# Mutations at the interface of a nanobody with endoribonuclease L-PSP

The nanobody covered a surface of endoribonuclease L-PSP from Pseudomonadota made up of one face of a helix, the loop preceding it, and a pair of acidic strand residues with a further loop nearby. All structures and binding effects described here were computed, and none was measured at the bench.

Target sequence: MSQITRIGTTARWSDVVIHNGTLYVVEVPATLEADLQSQTREVLTSLTRLLEENGSGVDKIVMATIYLKEIGDIAAFNELWDAWLPAGTAPVRCCVQARLAHDDYKVEIQLTAAV

Starting nanobody: QVQLQESGGGLVQPGGSLRLSCAASGFTSDDGVDYWVRQAPEKGLEWVSTILVFANVTYYKDSVKGRFTVSRDNAKNTLYLQMNSLKPEDAAQYYCARAEKTDGYRTYRGQGTQVTVSS

Predicted structure:
Amino acid sequence: MSQITRIGTTARWSDVVIHNGTLYVVEVPATLEADLQSQTREVLTSLTRLLEENGSGVDKIVMATIYLKEIGDIAAFNELWDAWLPAGTAPVRCCVQARLAHDDYKVEIQLTAAV
Amino acid sequence: QVQLQESGGGLVQPGGSLRLSCAASGFTSDDGVDYWVRQAPEKGLEWVSTILVFANVTYYKDSVKGRFTVSRDNAKNTLYLQMNSLKPEDAAQYYCARAEKTDGYRTYRGQGTQVTVSS
């Protein structure tokens, strides 16, 4: 059995989990008053740090699930998302509308990445 | 506990400048999210600017971009908002805020400082 590494663990979640060379991370915005674009920039910047601090990188993302509060924001989200990815490295991706855990979250991103 | 204290508000004429300061103490991490919000009478809180110190990046609401500059002096634990070319629509109570990821995000906000732009 390979070891499970947990980082930033609380009673309810971990910030990052690593198992069998795979990194799992979910991130939400902190600036609740901000618009979709600002929340997305915040989340993507935080995800970059979490990936790189743990032996991964944006170019190593395998699967992404994006939850948008309003699906009508997908074009604005995609502009930031496409600019964030290195060329030729896009993961498998699902982007859906969802009611999120806080009414002011406009975006939540779940990633699986290779370590 | 985190404490945030704003200062630097006041009365200015349209086209004028102000520099807001926010002294912070009591937090245990340098990787939180620092930002400014404002509230005009009978309106909700409006996001103004964010700084992500760990990545050395800044973001602005479109209506203030090019006129406002957010910055942070990490040695002094002080957040700044330089406001240039002020307009009547910028008049508001300005709050600095900090969000820290502990057991979820926890947001701290100061008591605010008033910016008044006379017509």
């Amino acid at each position: 059995m390979s070891q499970i590494t947990r980082i930033g663990t609380t009673a309810r979640w971990s910030d990052v989990v690593i198992h069998n060379g795979t990194l799992y991370v979910v991130e939400v915005p902190a600036t609740l008053e901000a618009d979709l674009q600002s929340q997305t920039r915040e989340v993507l910047t935080s995800l970059t740090r979490l990936l790189e601090e743990n032996g991964s990188g944006v170019d190593k993302i395998v699967m992404a699930t994006i939850y948008l509060k309003e699906i009508g924001d997908i074009a604005a989200f995609n502009e930031l998302w496409d600019a964030w990815l290195p060329a030729g490295t896009a993961p498998v991706r699902c982007c859906v509308q969802a009611r999120l855990a806080h009414d002011d979250y406009k975006v939540e991103i779940q990633l699986t990445a290779a370590v | 506990q985190v404490q945030l204290q704003e200062s630097g508000g006041g009365l200015v004429q349209p086209g004028g400048s102000l520099r807001l300061s926010c002294a912070a103490s009591g937090f245990t991490s340098d990787d939180g999210v620092d930002y400014w919000v404002r509230q005009a009478p009978e309106k909700g809180l409006e996001w103004v600017s964010t700084i992500l110190v760990f990545a050395n990046v800044t973001y602005y609401k479109d209506s203030v971009k090019g006129r406002f500059t957010v910055s942070r002096d990490n040695a002094k634990n002080t957040l700044y908002l330089q406001m240039n070319s002020l307009k009547p629509e910028d008049a508001a109570q300005y709050y600095c805020a900090r969000a820290e990821k502990t057991d979820g995000y926890r947001t701290y906000r100061g008591q605010g400082t008033q910016v008044t732009v006379s017509s």

At the start, CDR2 lay along the target helix, CDR1 spanned the helix and the preceding loop, and CDR3 reached that loop and the acidic pair, target Asp15 and Glu27. Framework residues gathered around target Glu33. Each mutant was made from the working design, meaning the best sequence up to that point. Residues belong to the nanobody unless identified as the target's.

## CDR1 at the helix and CDR3 at the acidic pair

D31Y/D103E was predicted to be neutral and was not retained. Tyr31 still lay against target Arg49 but exchanged the salt bridge for a hydrogen bond to target Glu53, possibly an even trade. Position 103 stayed at the fringe of the interface.

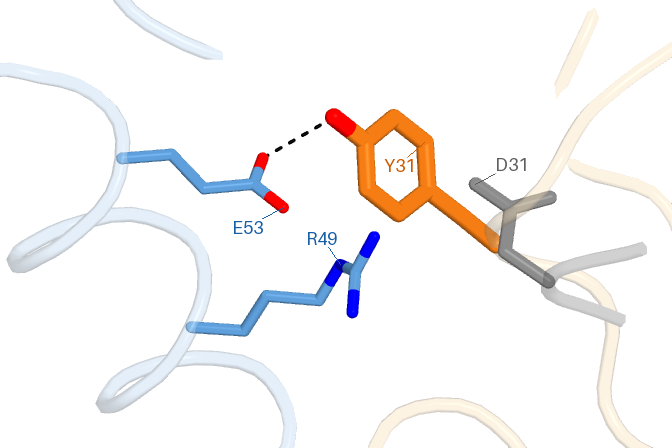
D31Y beside target Arg49 and Glu53, with the old side chain in gray, the new one in orange and target residues in blue. Throughout, dashed lines are the polar contacts of just the one model drawn; the discussion ignores those that don't recur across predictions.

D31Y/K101R/Y105W was predicted to strengthen binding and became the working design. Tyr31 now hydrogen-bonded to target Ser46 and rested against target Arg49 and Leu50, while Arg101 preserved the salt bridges to the acidic pair. Trp105 kept the contacts with target Val28 and Ala30 and added a hydrogen bond to the Val28 backbone, as an indole NH can. The new packing and hydrogen bonds probably helped, although no single mutation could be credited.

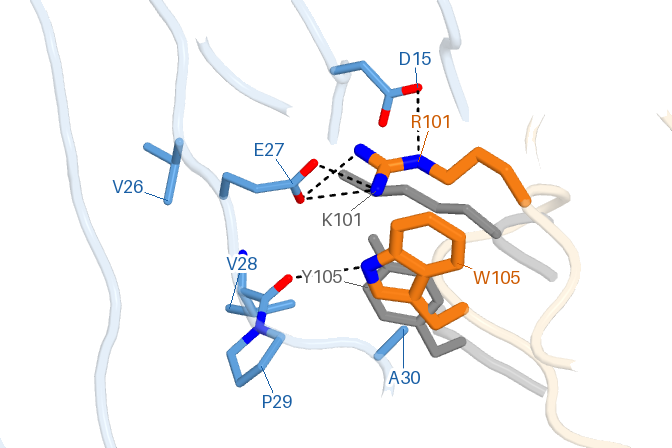
Y105W and K101R with target Asp15, Glu27, Val28 and Ala30.

## The helix face and the preceding loop

D30T/Y35N/L52Y underperformed badly in silico, and no reliable binding mode emerged. Asp30 had been peripheral, but Tyr35 had hydrogen-bonded to target Glu33 and Leu52 had fitted against target Glu42 and Thr45. Asparagine may have been too short for the first role, or tyrosine too bulky for the second.

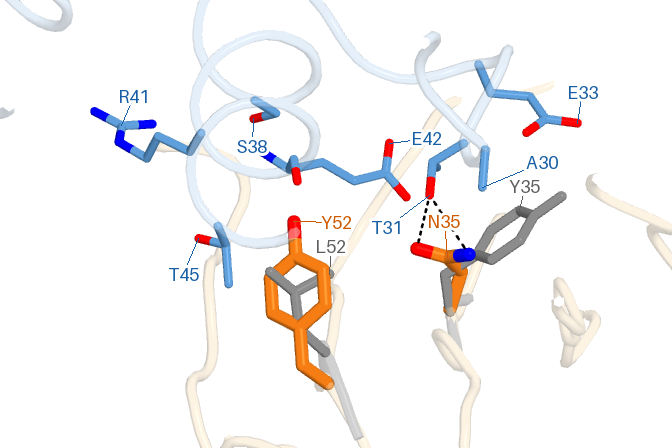
L52Y and Y35N with target Thr31, Glu33, Glu42 and Thr45.

With Y31M/W105I, the modelled interaction got weaker. Met31 retained only the contact with target Arg49. Ile105 touched target Ala30 and the target's own Tyr105 but made no bond to target Val28. Hydrophobicity alone apparently could not replace two aromatic side chains that also formed hydrogen bonds.

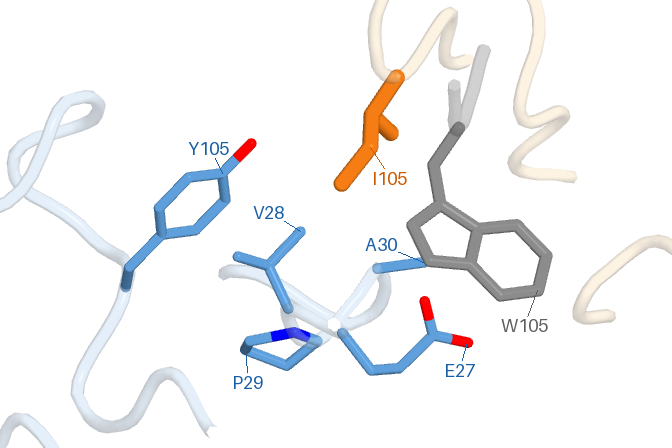
W105I with target Val28, Ala30 and Tyr105.

F54Y/G104L left predicted binding essentially unchanged and was not carried forward. Leu104 settled against target Trp13, which also gained a hydrogen bond from the Asp103 backbone. However, target Ser46 lost both its contact with residue 54 and its bond to Tyr31, so gains and losses may have cancelled.

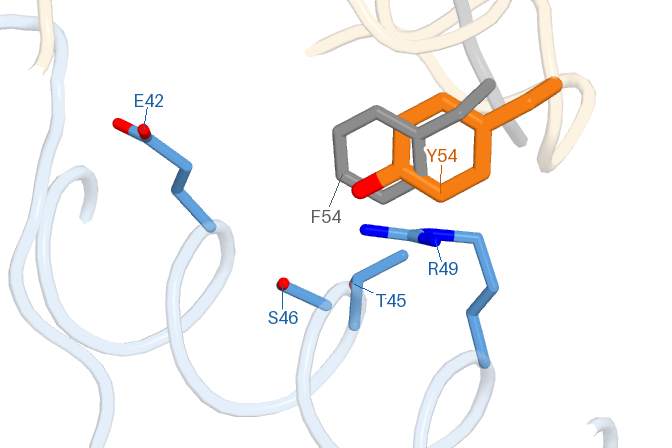
F54Y with target Thr45, Ser46 and Arg49.

A99S/W105Y was predicted to be strongly deleterious. Ser99 gained a hydrogen bond to the backbone of target Ala30, and the nanobody's Tyr105 contacted target Trp13, Val28 and Tyr105. These contacts seemingly did not make up for the lost bonds from Trp105 to target Val28 and from Tyr31 to target Ser46.

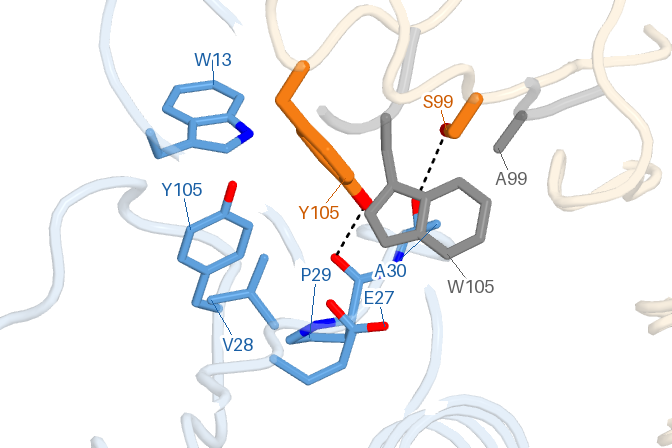
W105Y and A99S with target Trp13, Val28, Ala30 and Tyr105.

For V33S/T50Q, the prediction was much weaker binding. Ser33 hydrogen-bonded to target Glu42 but gave up valine's packing against target Ala30, while Gln50 only grazed the surface. An exposed hydrogen bond competes with water and may have been a poor substitute for a nonpolar contact.

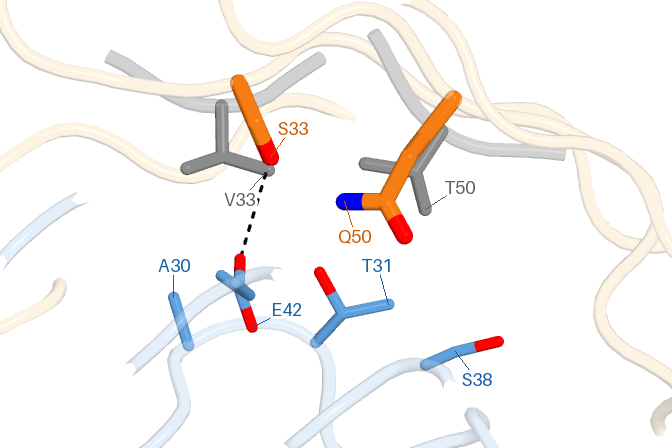
V33S and T50Q with target Ala30, Thr31, Ser38 and Glu42.

D103T/W105A was predicted to impair binding severely. Residue 103 shifted its contact from target Thr10 to Trp13, and Ala105 made no lasting contact. Removing the indole from target Val28 and Ala30 was a likely cause, although Tyr31 and Phe54 also lost contacts on the helix.

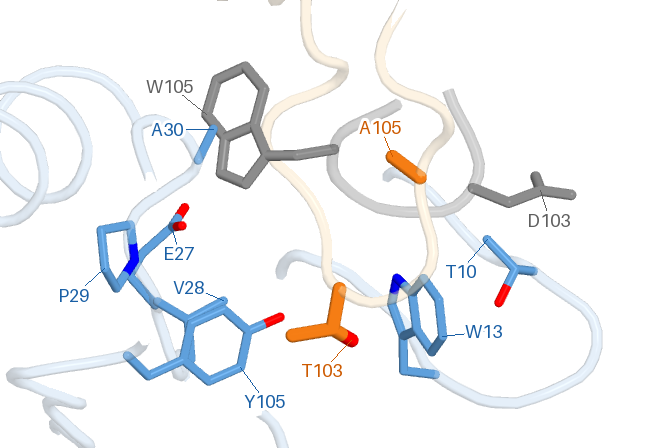
W105A and D103T with target Thr10, Trp13, Val28 and Ala30.

## The acidic pair and the edge of CDR2

A55Y/R101N fell far below the working design in silico and could not be placed on the target with confidence. Neutral asparagine could not reproduce the salt bridges from Arg101 to target Asp15 and Glu27. Tyrosine may also have crowded target Thr45, which Ala55 had only brushed.

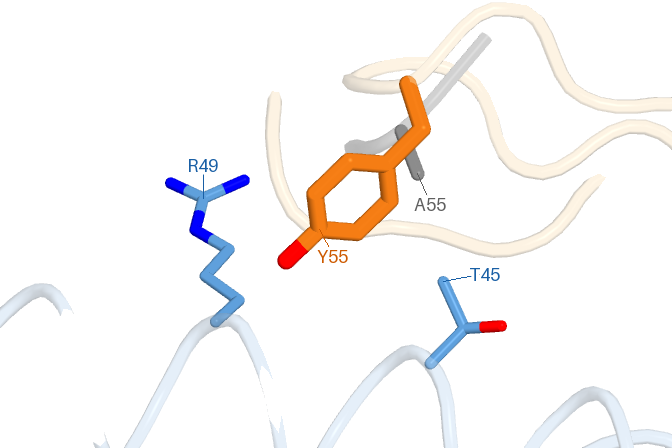
A55Y overlaid on the working design's pose, with target Thr45 and Arg49.

Y35A/A55S/R101V was also predicted to be highly deleterious, with no dependable pose. It removed both the charge facing the acidic pair and the hydroxyl that bonded to target Glu33. This again suggested a need for a cation at position 101, without isolating it.

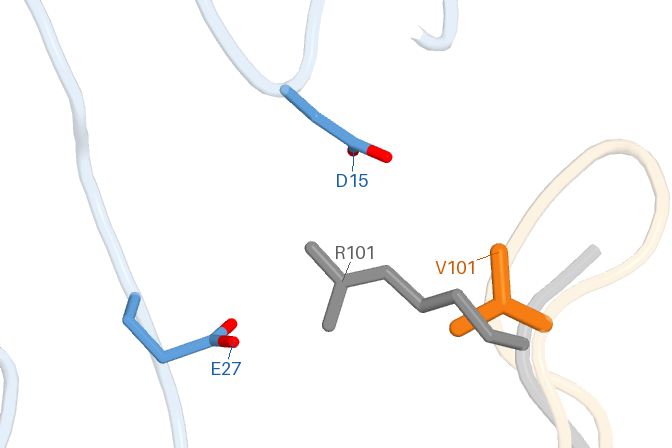
R101V overlaid on the working design's pose, with target Asp15 and Glu27.

## The junction of loop and helix

V33Y/Y59D was predicted to weaken binding. Tyr33 kept the contact with target Ala30 and bonded to the backbone of target Glu42. Asp59 traded a hydrogen bond to target Thr45 for one to target Ser38 and a salt bridge with target Arg41. Meanwhile, Leu52 and Phe54 lost packing against target Glu42 and Ser46, respectively, which may have outweighed the polar gains.

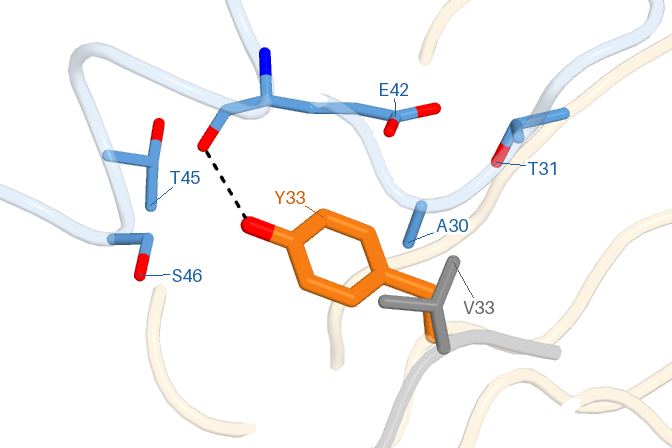
V33Y with target Ala30, Glu42 and Ser46.

The modelled interaction became far weaker with V33Y/W105L, and the orientation of the nanobody was uncertain. Val33 and Trp105 had both rested on target Ala30. Enlarging one while removing the other's ring and hydrogen bond donor plausibly spoiled that fit.

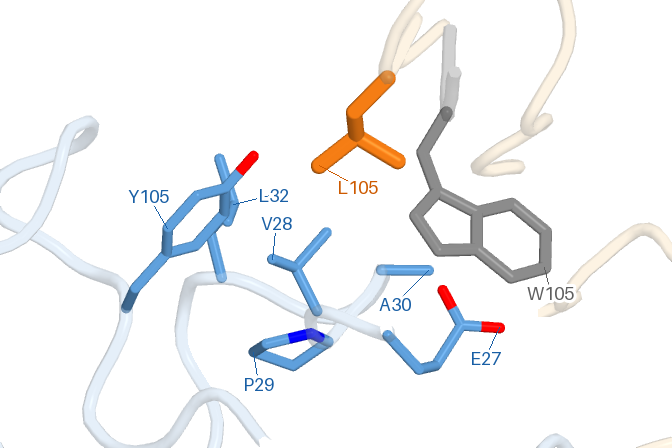
W105L overlaid on the working design's pose, with target Val28, Pro29 and Ala30.

Y31A/V33Y/F54M underperformed by a wide margin in silico and yielded no trustworthy complex. Tyr31 and Phe54 had flanked target Ser46 and Arg49, so losing both rings probably loosened the hold on the helix. Added bulk at position 33 may have contributed.

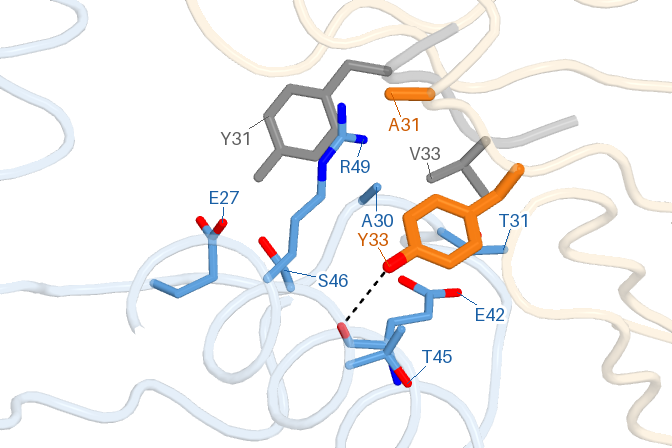
V33Y and Y31A with target Ala30, Glu42, Ser46 and Arg49.

## The rim of the interface and CDR3

G32A/D103E was predicted to be beneficial, and both mutations entered the working design. Residue 32 made no persistent target contact before or after, and Glu103 lay against target Thr10 as aspartate had. The contacts did not explain the gain.

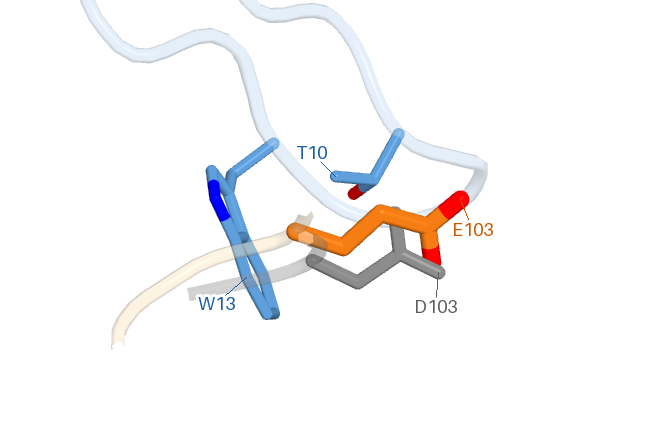
D103E with target Thr10 and Trp13.

E103K/W105M was predicted to weaken binding greatly. Lys103 lost touch with target Thr10, and Met105 kept the contact with target Ala30 but neither the packing nor the hydrogen bond at target Val28. This matched the other replacements of Trp105, though the charge reversal could also have mattered.

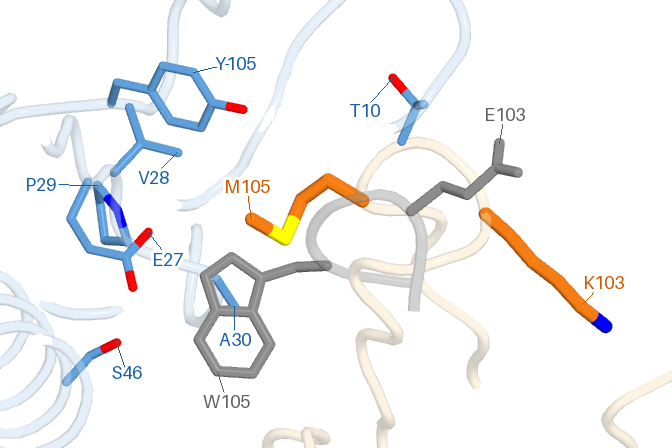
W105M and E103K with target Thr10, Val28 and Ala30.

N56G/V57S outperformed the working design in silico and replaced it. Neither CDR2 position engaged the target steadily in either form, although Ala99 now packed against target Ala30. Any benefit was presumably indirect, perhaps because glycine eased the CDR2 turn.

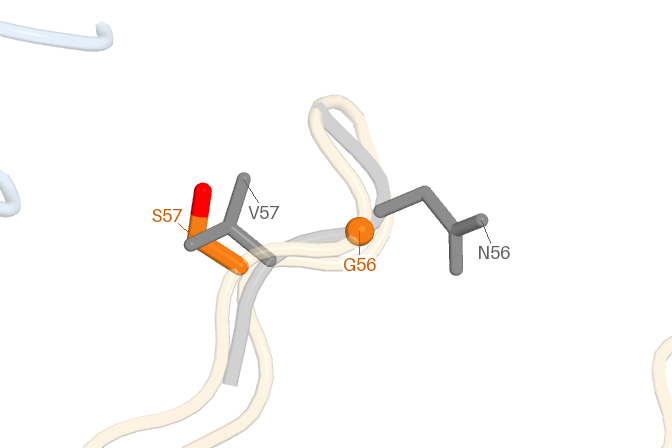
N56G and V57S, with no target residue near enough to be drawn.

## CDR contacts from the acidic pair to the helix

Y59F/A99L/R101D was predicted to be severely deleterious, and no convincing pose was found. Aspartate put a negative charge where Arg101 had paired with target Asp15 and Glu27, making repulsion likely. Leu99 may also have crowded target Ala30, and the effect of Phe59 beside target Arg41 could not be separated out.

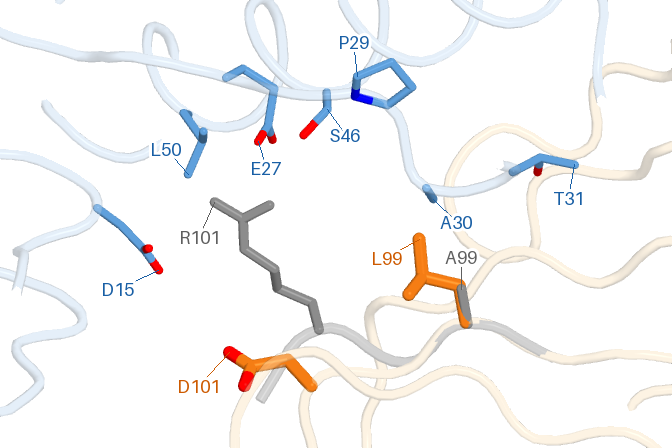
R101D and A99L overlaid on the working design's pose, with target Asp15, Glu27 and Ala30.

Y31F/E103L/G104S was predicted to impair binding. Phe31 packed against target Ser46, Arg49 and Leu50 but lacked the hydroxyl that had bonded to the serine. Leu103 still met target Thr10, and Ser104 reached target Trp13. With packing preserved, the cost may have come from the lost hydrogen bond, the lost charge or a less flexible CDR3.

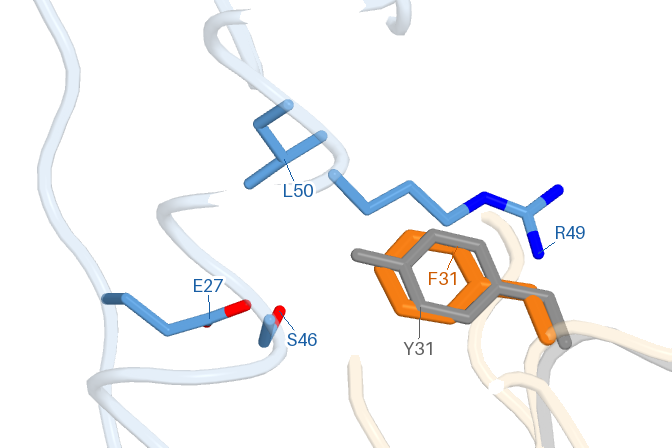
Y31F with target Ser46, Arg49 and Leu50.

With Y31D/R101K/W105Y, which restored the starting residues at these positions, the modelled interaction got much weaker. Asp31 regained its salt bridge with target Arg49, Lys101 still bridged the acidic pair, and the nanobody's Tyr105 lay against target Pro29 and Ala30. The contacts with target Ser46, Leu50 and Val28 were gone, suggesting that they were worth more than the recovered salt bridge.

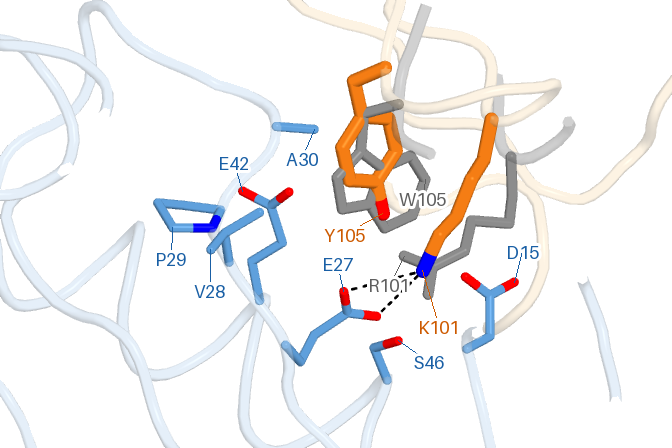
W105Y and R101K with target Asp15, Glu27, Val28 and Ala30.

## The interface as a whole

The best design carried D31Y/G32A/N56G/V57S/K101R/D103E/Y105W. It far outperformed the starting nanobody in silico, and its interface was predicted with confidence.

Final nanobody: QVQLQESGGGLVQPGGSLRLSCAASGFTSDYAVDYWVRQAPEKGLEWVSTILVFAGSTYYKDSVKGRFTVSRDNAKNTLYLQMNSLKPEDAAQYYCARAERTEGWRTYRGQGTQVTVSS

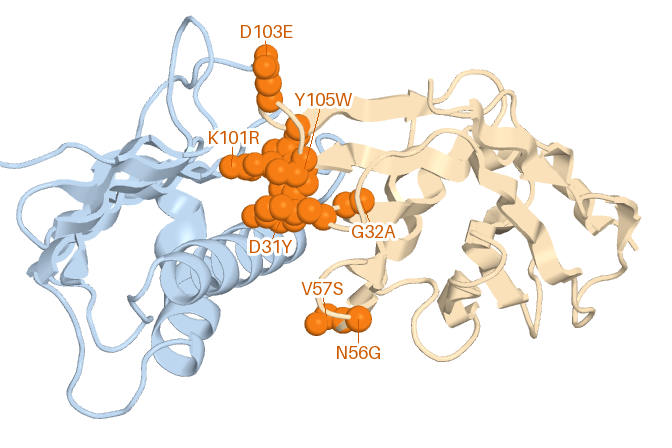
The final complex, with the target in pale blue, the nanobody in pale orange and side chains that differ from the start as orange spheres.

On this target, the predictions favored aromatic side chains that both pack and form hydrogen bonds: tryptophan at position 105 for target Val28 and Ala30, and tyrosine at 31 for target Ser46, Arg49 and Leu50. They also favored a long cation at 101 facing target Asp15 and Glu27, and compact, nonpolar valine at 33. Leu52, Phe54 and Tyr59 covered the helix, while Tyr35, Val37 and Trp47 surrounded target Glu33. Modest changes at the rim brought further predicted gains without new contacts of their own.

The predictions argued against replacing Trp105, neutralizing or reversing the charge at 101, shortening Tyr35, putting serine or tyrosine at 33, and trading established packing for extra polar contacts. Because every mutant combined mutations, these preferences remained inferences about the individual positions.